# Substitutions in a minibinder against a Nostoc tryptophan-rich protein

The target was a tryptophan-rich protein from Nostoc, or possibly one domain of it.

Target sequence: MTKKQKFPYLLGSKWTAQKKVDGWRHFQVVNRKNQGKWVYAEMVAACDPKVRFWINAKLLQDNSQWQAGWQTLQQIDELQQS

Starting minibinder sequence: MSELEEKVEELKEKGYEIIKLKKVKKGNTIEEIYVAIKKDRVVLLVSIEGAPDVQPFKASKKSLKKLRKLKKLGIDENKSGEEIVSEVKKILKQ

Here is the predicted structure of the unmutated complex.
């Protein structure tokens, strides 16, 4: 399964982390880079720009880790009710 | 009413004390930052560039005192949303 990655609209794309990263779920891709056949995306928390990291963009296709778009607060609310 | 404000009202109805730290219109979006407090439970509610997100914390008594002092003294109007979020998270040591 080592295919070339196809991310024609990766820059500026919006994502929701299934598991919080430094307390945040909403992220946006602000940079990309190619390394061989792989594409990497720099993710930045929408509400906390100091939270940023690079991932292989293939991981964004893994729905157990990332959902496309920013989920609503209703979907996030379940984490508040403890 | 924004999605974040709806969540703030929901928390207020559940007995949370609300601290409004910032609300500024930026084009078609609203930059908003709130802190909600009930006992040692704190919720940071942020919307920057139209991306609302919330983060719960369990706060020490010292952190709660600092947050309430922040409410009383106010936040410098010239601080960016990023700076305010950073300050609040430092107070909560998370």
């Amino acid at each position: 399964m080592t295919k070339k990655q196809k991310f024609p609209y990766l820059l500026g794309s919006k994502w929701t982390a299934q598991k919080k990263v430094d307390g945040w779920r909403h992220f946006q891709v602000v940079n990309r880079k190619n390394q061989g056949k792989w594409v990497y995306a720099e993710m930045v928390a929408a509400c906390d720009p100091k939270v940023r990291f690079w991932i292989n963009a293939k991981l964004l296709q893994d729905n157990s880790q990332w959902q496309a778009g920013w989920q609503t607060l209703q979907q996030i609310d379940e984490l508040q009710q403890s | 009413m924004s999605e974040l404000e709806e969540k703030v009202e929901e928390l207020k109805e559940k007995g949370y004390e609300i601290i409004k730290l910032k609300k500024v219109k930026k084009g078609n979006t609203i930059e908003e930052i709130y802190v909600a407090i009930k006992k040692d439970r704190v919720v940071l509610l942020v919307s920057i560039e139209g991306a609302p997100d919330v983060q719960p914390f369990k706060a020490s008594k010292k952190s709660l005192k600092k947050l309430r002092k922040l409410k009383k003294l106010g936040i410098d109007e010239n601080k960016s949303g990023e700076e305010i979020v950073s300050e609040v998270k430092k107070i909560l040591k998370q």

All structures and binding effects described here were predicted by computation, and none was measured.

## V46E/K89R

The first candidate combined V46E and K89R. In the starting binder, which served as the parent, V46 on strand 3 lay against target W24 and C47, while K89 on helix 3 formed salt bridges with target D22 and D48 and hydrogen-bonded to the D22 backbone. Carrying both substitutions, the candidate was predicted to bind far more weakly. No reliable pose emerged. A carboxylate may have suited the valine's nonpolar surroundings poorly, but the two effects could not be separated.

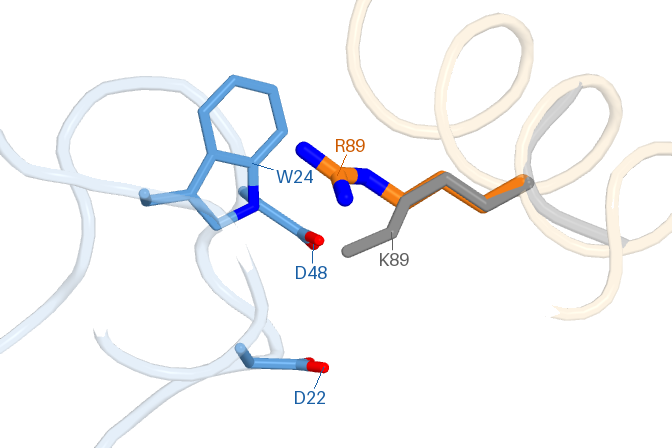
K89R laid onto the parent's pose, with the old side chain in gray, the new one in orange, and target D22, W24 and D48 in blue. Dashes in these pictures mark polar contacts in a single prediction; the discussion ignores those that don't recur across predictions.

## D53Y

Binder D53, on strand 4, touched target W24 and hydrogen-bonded to the backbone of R25 and H26. D53Y greatly impaired predicted binding, and the complex could not be modelled with confidence. The tyrosine ring probably could not reproduce the hydrogen bonds of a compact carboxylate.

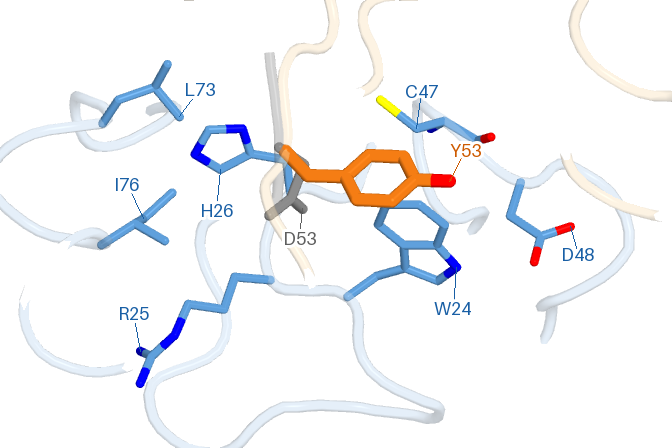
D53Y laid onto the parent's pose, near target W24, R25 and H26.

## K7H

K7H replaced a lysine on binder helix 1 that formed a salt bridge with target D77. When it was made, computed binding went down. The candidate's placement was uncertain, but histidine, being shorter and mostly uncharged, was presumably a poorer partner for the aspartate.

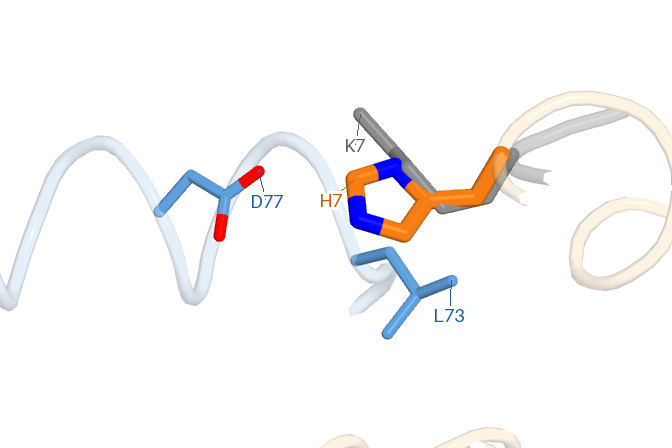
K7H with target L73 and D77.

## D53L

D53L put a similarly shaped hydrocarbon in place of the binder aspartate that contacted target W24, R25 and H26. Its effect was to lower predicted affinity sharply, leaving no dependable pose. Because a leucine side chain cannot form hydrogen bonds, the result suggested that shape alone did not satisfy this stretch of target backbone.

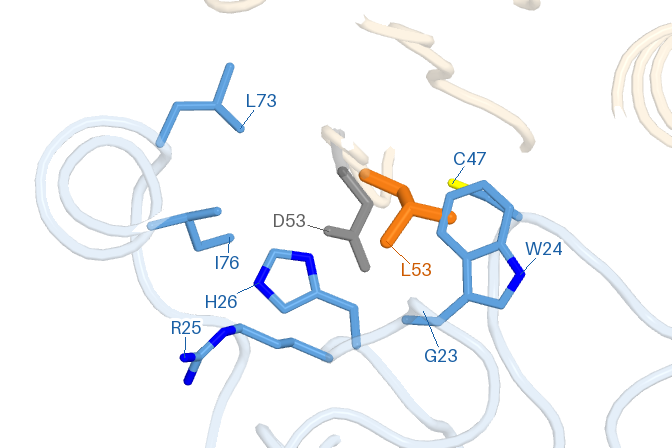
D53L superimposed on the parent's pose, beside target W24, R25 and H26.

## V46I

V46I added one carbon to the binder valine resting on target W24 and C47. Compared with the parent, its predicted binding was judged far worse. No convincing complex was obtained. Since the side chain remained nonpolar and branched, a lack of room was a plausible cause.

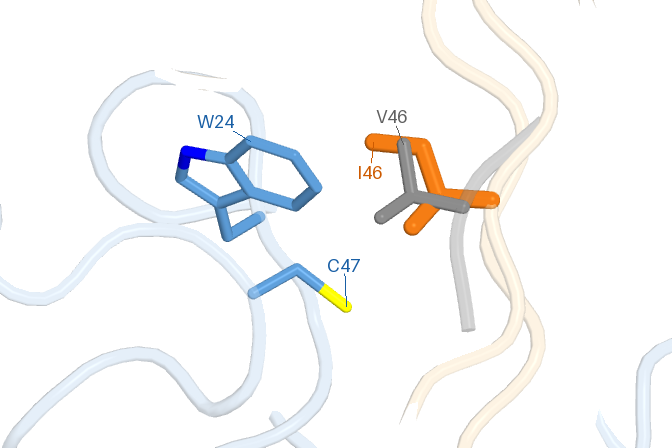
V46I with target W24 and C47.

## D53E

D53E lengthened the binder's acidic side chain beside target W24 and the backbone of R25 and H26. With this substitution, the candidate was predicted to be a stronger binder, and it became the parent.

E53 kept both hydrogen bonds and packed against R25 and H26 as well as W24. Elsewhere, binder A51 gained contact with target H26, binder V54 with target L73, and binder K89 with target W24, whereas binder V46 lost its contact with W24. The extra methylene probably let the carboxylate reach the same backbone while its neighbours settled more closely against the target.

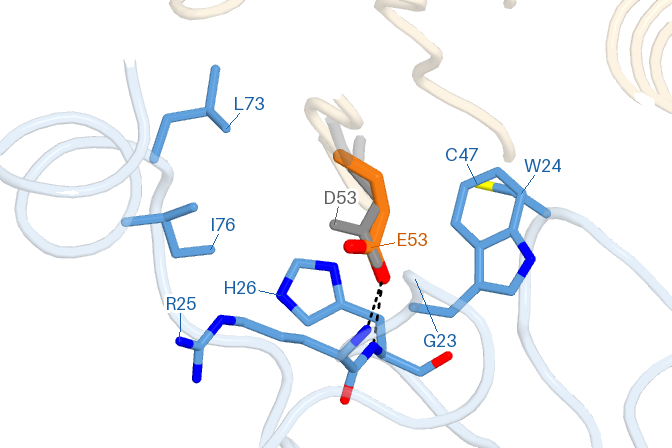
D53E among target W24, R25, H26 and L73.

## E53H

E53H exchanged the binder's new glutamate, with its hydrogen bonds to target R25 and H26, for histidine. It severely impaired modelled binding, and no pose could be trusted. Like tyrosine and leucine, histidine lacked the carboxylate that this site appeared to require.

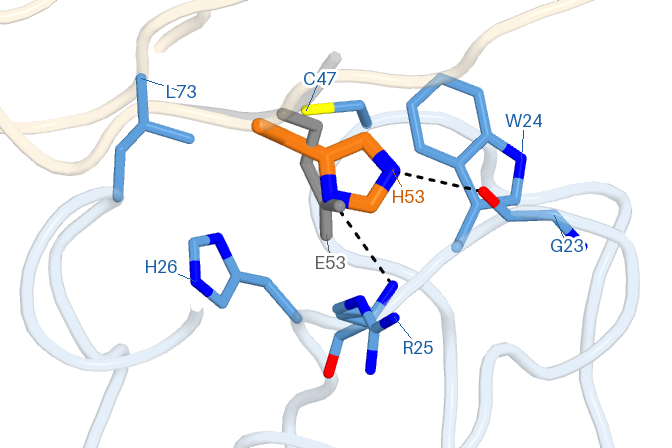
E53H with target W24, R25 and H26.

## P52F

Binder P52, on strand 4, lay against target L73 and made a hydrogen bond through its own backbone to target H26. When P52F was introduced, predicted binding fell. The new contacts could not be assigned reliably, although the aromatic ring may have been too large for the space beside these residues.

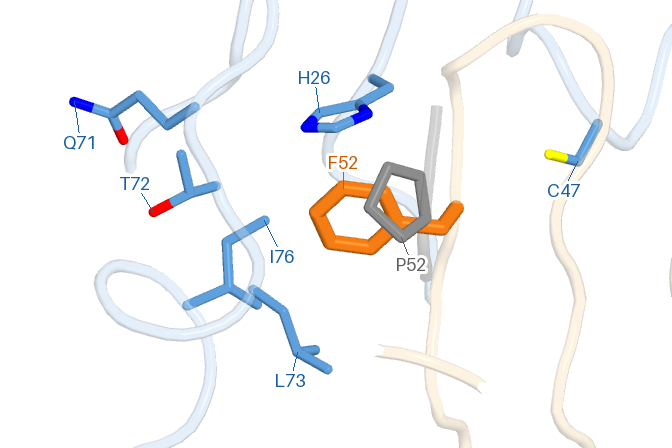
P52F near target H26, T72 and L73.

## A51G

A51G removed the methyl group with which this strand 4 binder residue touched target H26 and W70. The result was a large drop in computed affinity, with no well-defined complex. Lost packing against the two rings could have been responsible, as could the flexibility that glycine brings to a strand.

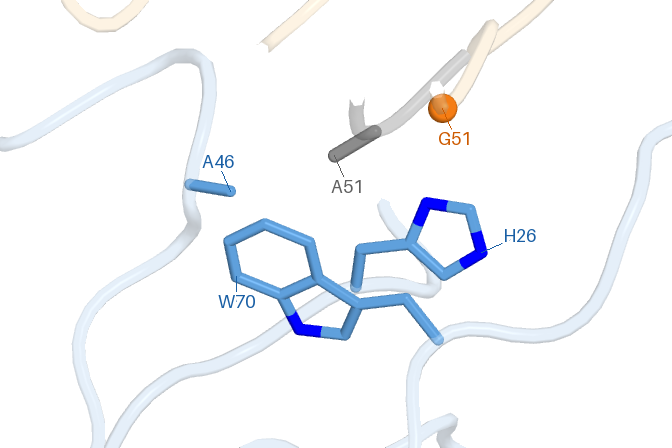
A51G laid onto the parent's pose, with target H26, A46 and W70.

## V43E

V43E introduced a charge at a position on binder strand 3 that had no persistent contact with the target. Set against the parent, its predicted binding was judged about equivalent, and it was not retained. E43 likewise found no regular partner, which probably explained why so large a chemical change mattered so little.

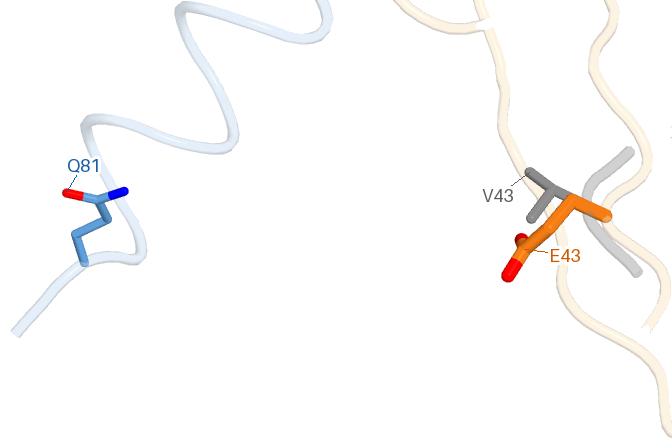
V43E with target Q81.

## Q55A

Binder Q55, on strand 4, rested against target G23 and hydrogen-bonded to its backbone. Carrying Q55A, the candidate was expected to bind more weakly than the parent. A55 only grazed target K20, and binder K89 lost its hydrogen bond to the backbone of target D22. The glutamine may therefore have helped hold this target loop in place for other contacts.

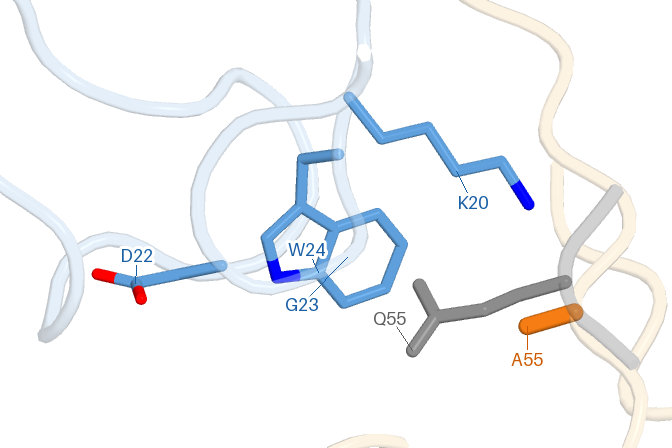
Q55A with target K20, D22, G23 and W24.

## E49D/K89R

E49D shortened a binder loop residue that touched target W70, while K89R replaced the lysine engaging target D22, D48 and W24. Together they improved predicted binding, and both were carried forward in the new parent.

D49 and R89 had the same partners as their predecessors, so the contacts did not explain the gain. Arginine's broad charged group may have suited the two aspartates, but neither substitution was tested alone. The result did suggest that V46E had been the more likely liability in V46E/K89R, although that candidate had a different parent.

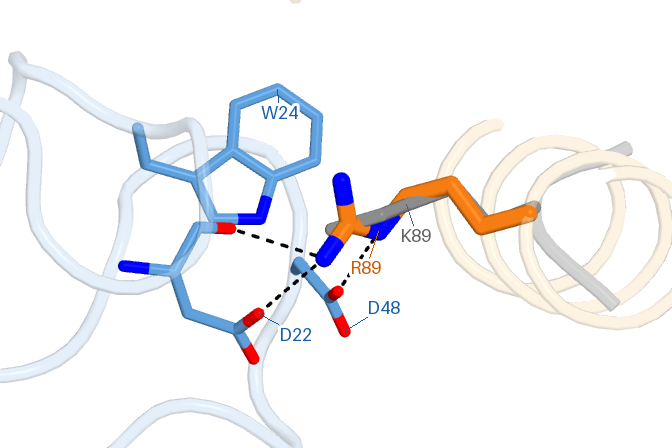
K89R with target D22, W24 and D48.

## I48R

Binder I48, on strand 3, made a nonpolar contact with target C47. When I48R was made, computed binding fell steeply and the binder could no longer be placed with confidence. A long, charged side chain was probably difficult to accommodate against the cysteine.

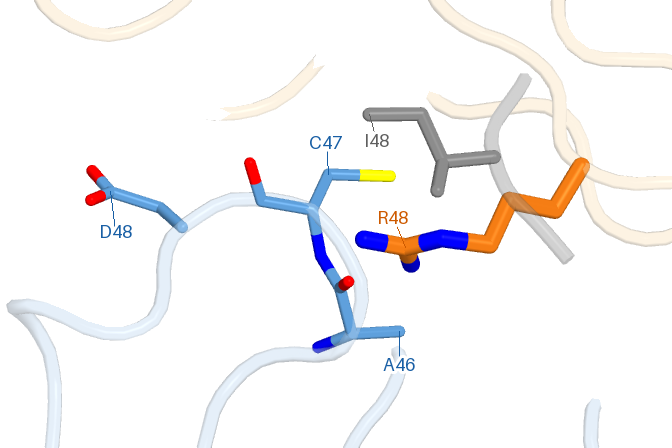
I48R superimposed on the parent's pose, with target A46, C47 and D48.

## Q55D

Q55D placed a shorter, acidic residue where the binder glutamine hydrogen-bonded to the backbone of target G23 and, in this parent, touched both G23 and W24. Its effect was to lower predicted affinity. D55 formed a salt bridge with target K20 instead, which apparently did not compensate. Like alanine, aspartate lacked the reach and the hydrogen-bond donor of glutamine.

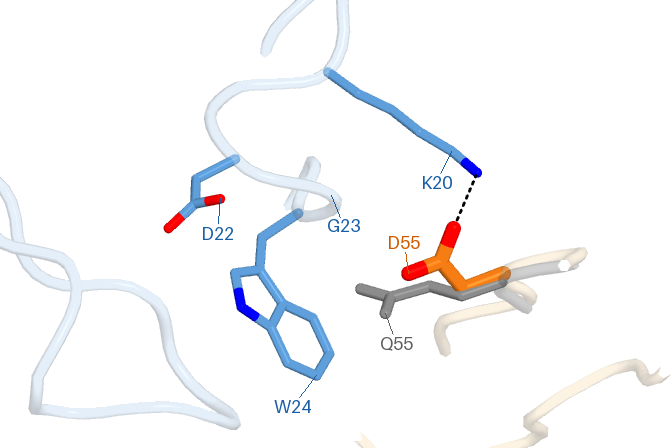
Q55D with target K20, D22, G23 and W24.

## R89A

R89A truncated the binder arginine that paired with target D22 and D48, hydrogen-bonded to the D22 backbone and lay against W24. Relative to the parent, its modelled binding was judged worse. A89 kept only a marginal contact with D48, consistent with a need for a long, positively charged side chain.

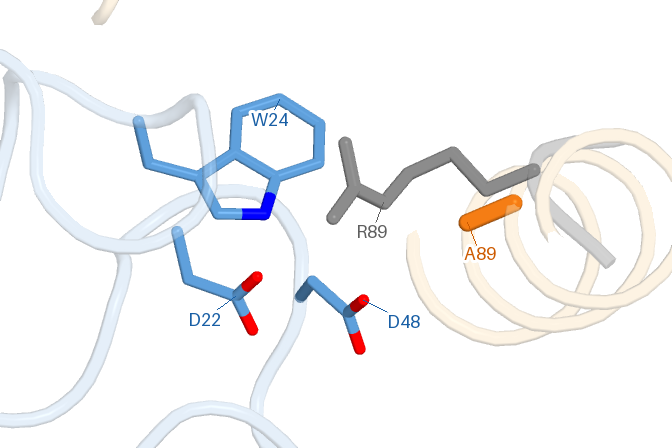
R89A with target D22, W24 and D48.

## R89F

R89F substituted an aromatic ring for the same binder arginine beside target D22, D48 and W24. Carrying it, the candidate was predicted to be a far weaker binder than the parent. F89 still met W24, but the salt bridges and hydrogen bond were gone. A bulky nonpolar group may also have screened the aspartates from water, which would account for a larger loss than with alanine.

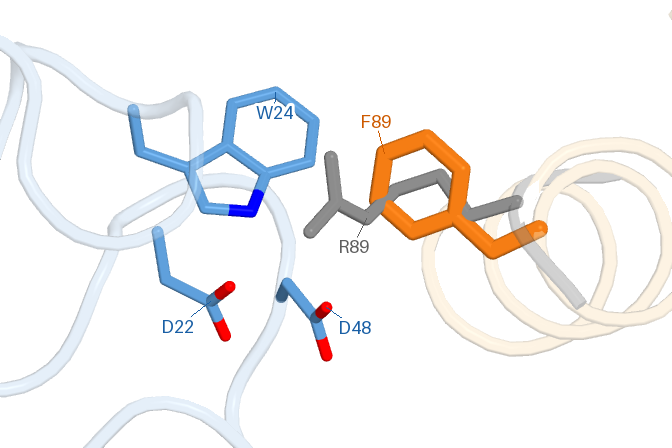
R89F with target D22, W24 and D48.

## P52A

P52A removed the ring of the binder proline, which in this parent touched target H26 and L73 and hydrogen-bonded through its backbone to H26. The substitution improved predicted binding, and the candidate became the parent. A52 kept the hydrogen bond and the L73 contact but no longer packed against H26, so the contacts offered no clear explanation. Alanine may have fitted the strand better than proline while avoiding the bulk of phenylalanine.

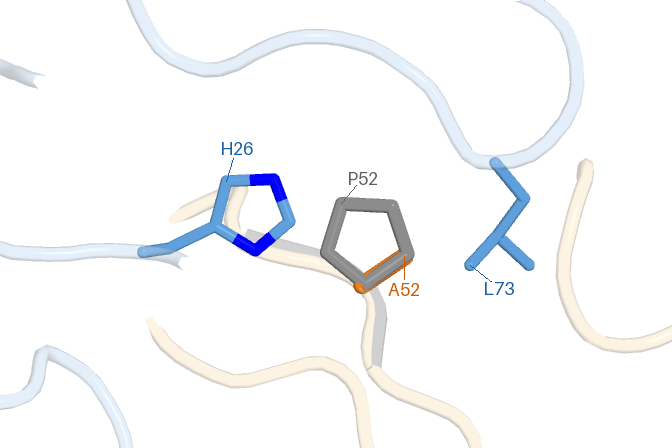
P52A with target H26 and L73.

## E53P

E53P replaced the binder glutamate that lay against target W24, R25 and H26 and hydrogen-bonded to the backbone of the latter two, and now also to the H26 side chain. When it was made, predicted binding dropped sharply, and no reliable pose remained. Proline could supply none of these side-chain hydrogen bonds and may also have distorted strand 4.

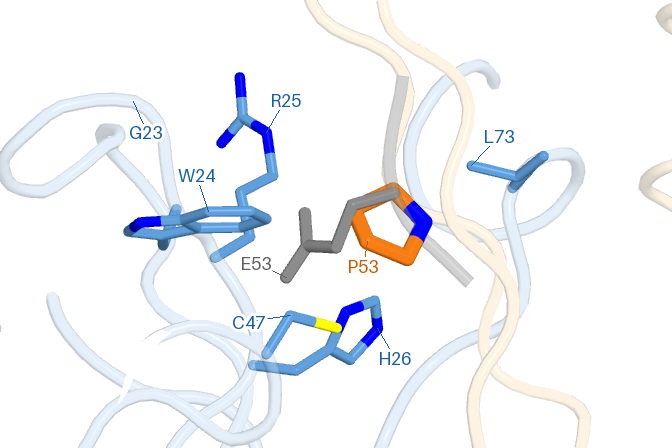
E53P laid onto the parent's pose, near target W24, R25 and H26.

## The final design and the target's preferences

The best design carried E49D/P52A/D53E/K89R. It was predicted to bind far better than the starting design, and its interface was modelled with moderate confidence.

Final sequence: MSELEEKVEELKEKGYEIIKLKKVKKGNTIEEIYVAIKKDRVVLLVSIDGAAEVQPFKASKKSLKKLRKLKKLGIDENKSGEEIVSEVRKILKQ

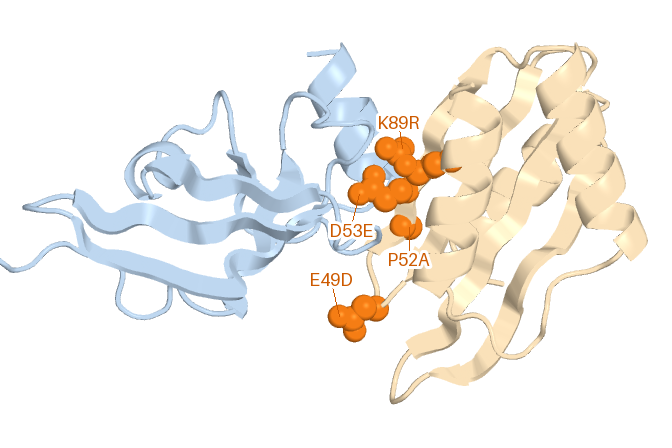
The final complex, with the target in pale blue, the binder in pale orange and the E49D/P52A/D53E/K89R side chains as orange spheres.

The predictions favored a binder whose strand 4 engaged the target from G23 to H26. Binder position 53 needed a carboxylate to meet the backbone of target R25 and H26, with glutamate preferred to aspartate, whereas tyrosine, leucine, histidine and proline were all strongly disfavored. Next to it, small nonpolar side chains suited target H26, W70 and L73: alanine did much better than glycine at binder position 51, and better than proline or phenylalanine at 52. At binder position 55, glutamine directed at the backbone of target G23 was preferred to alanine or aspartate.

On helix 3, the predictions favored a long, positive side chain at binder position 89 to pair with target D22 and D48, and disfavored alanine and especially phenylalanine. The advantage of arginine over lysine was seen only together with E49D. On strand 3, binder V46 and I48 were best left against target C47, since extra bulk at 46 or arginine at 48 was very costly, and glutamate at 46 probably was too. Lysine was preferred to histidine at binder position 7, although its salt bridge was absent from the final model. Binder E3, V54, E82, V85, S86 and K93 also contacted the target in that model, but their preferences were not tested.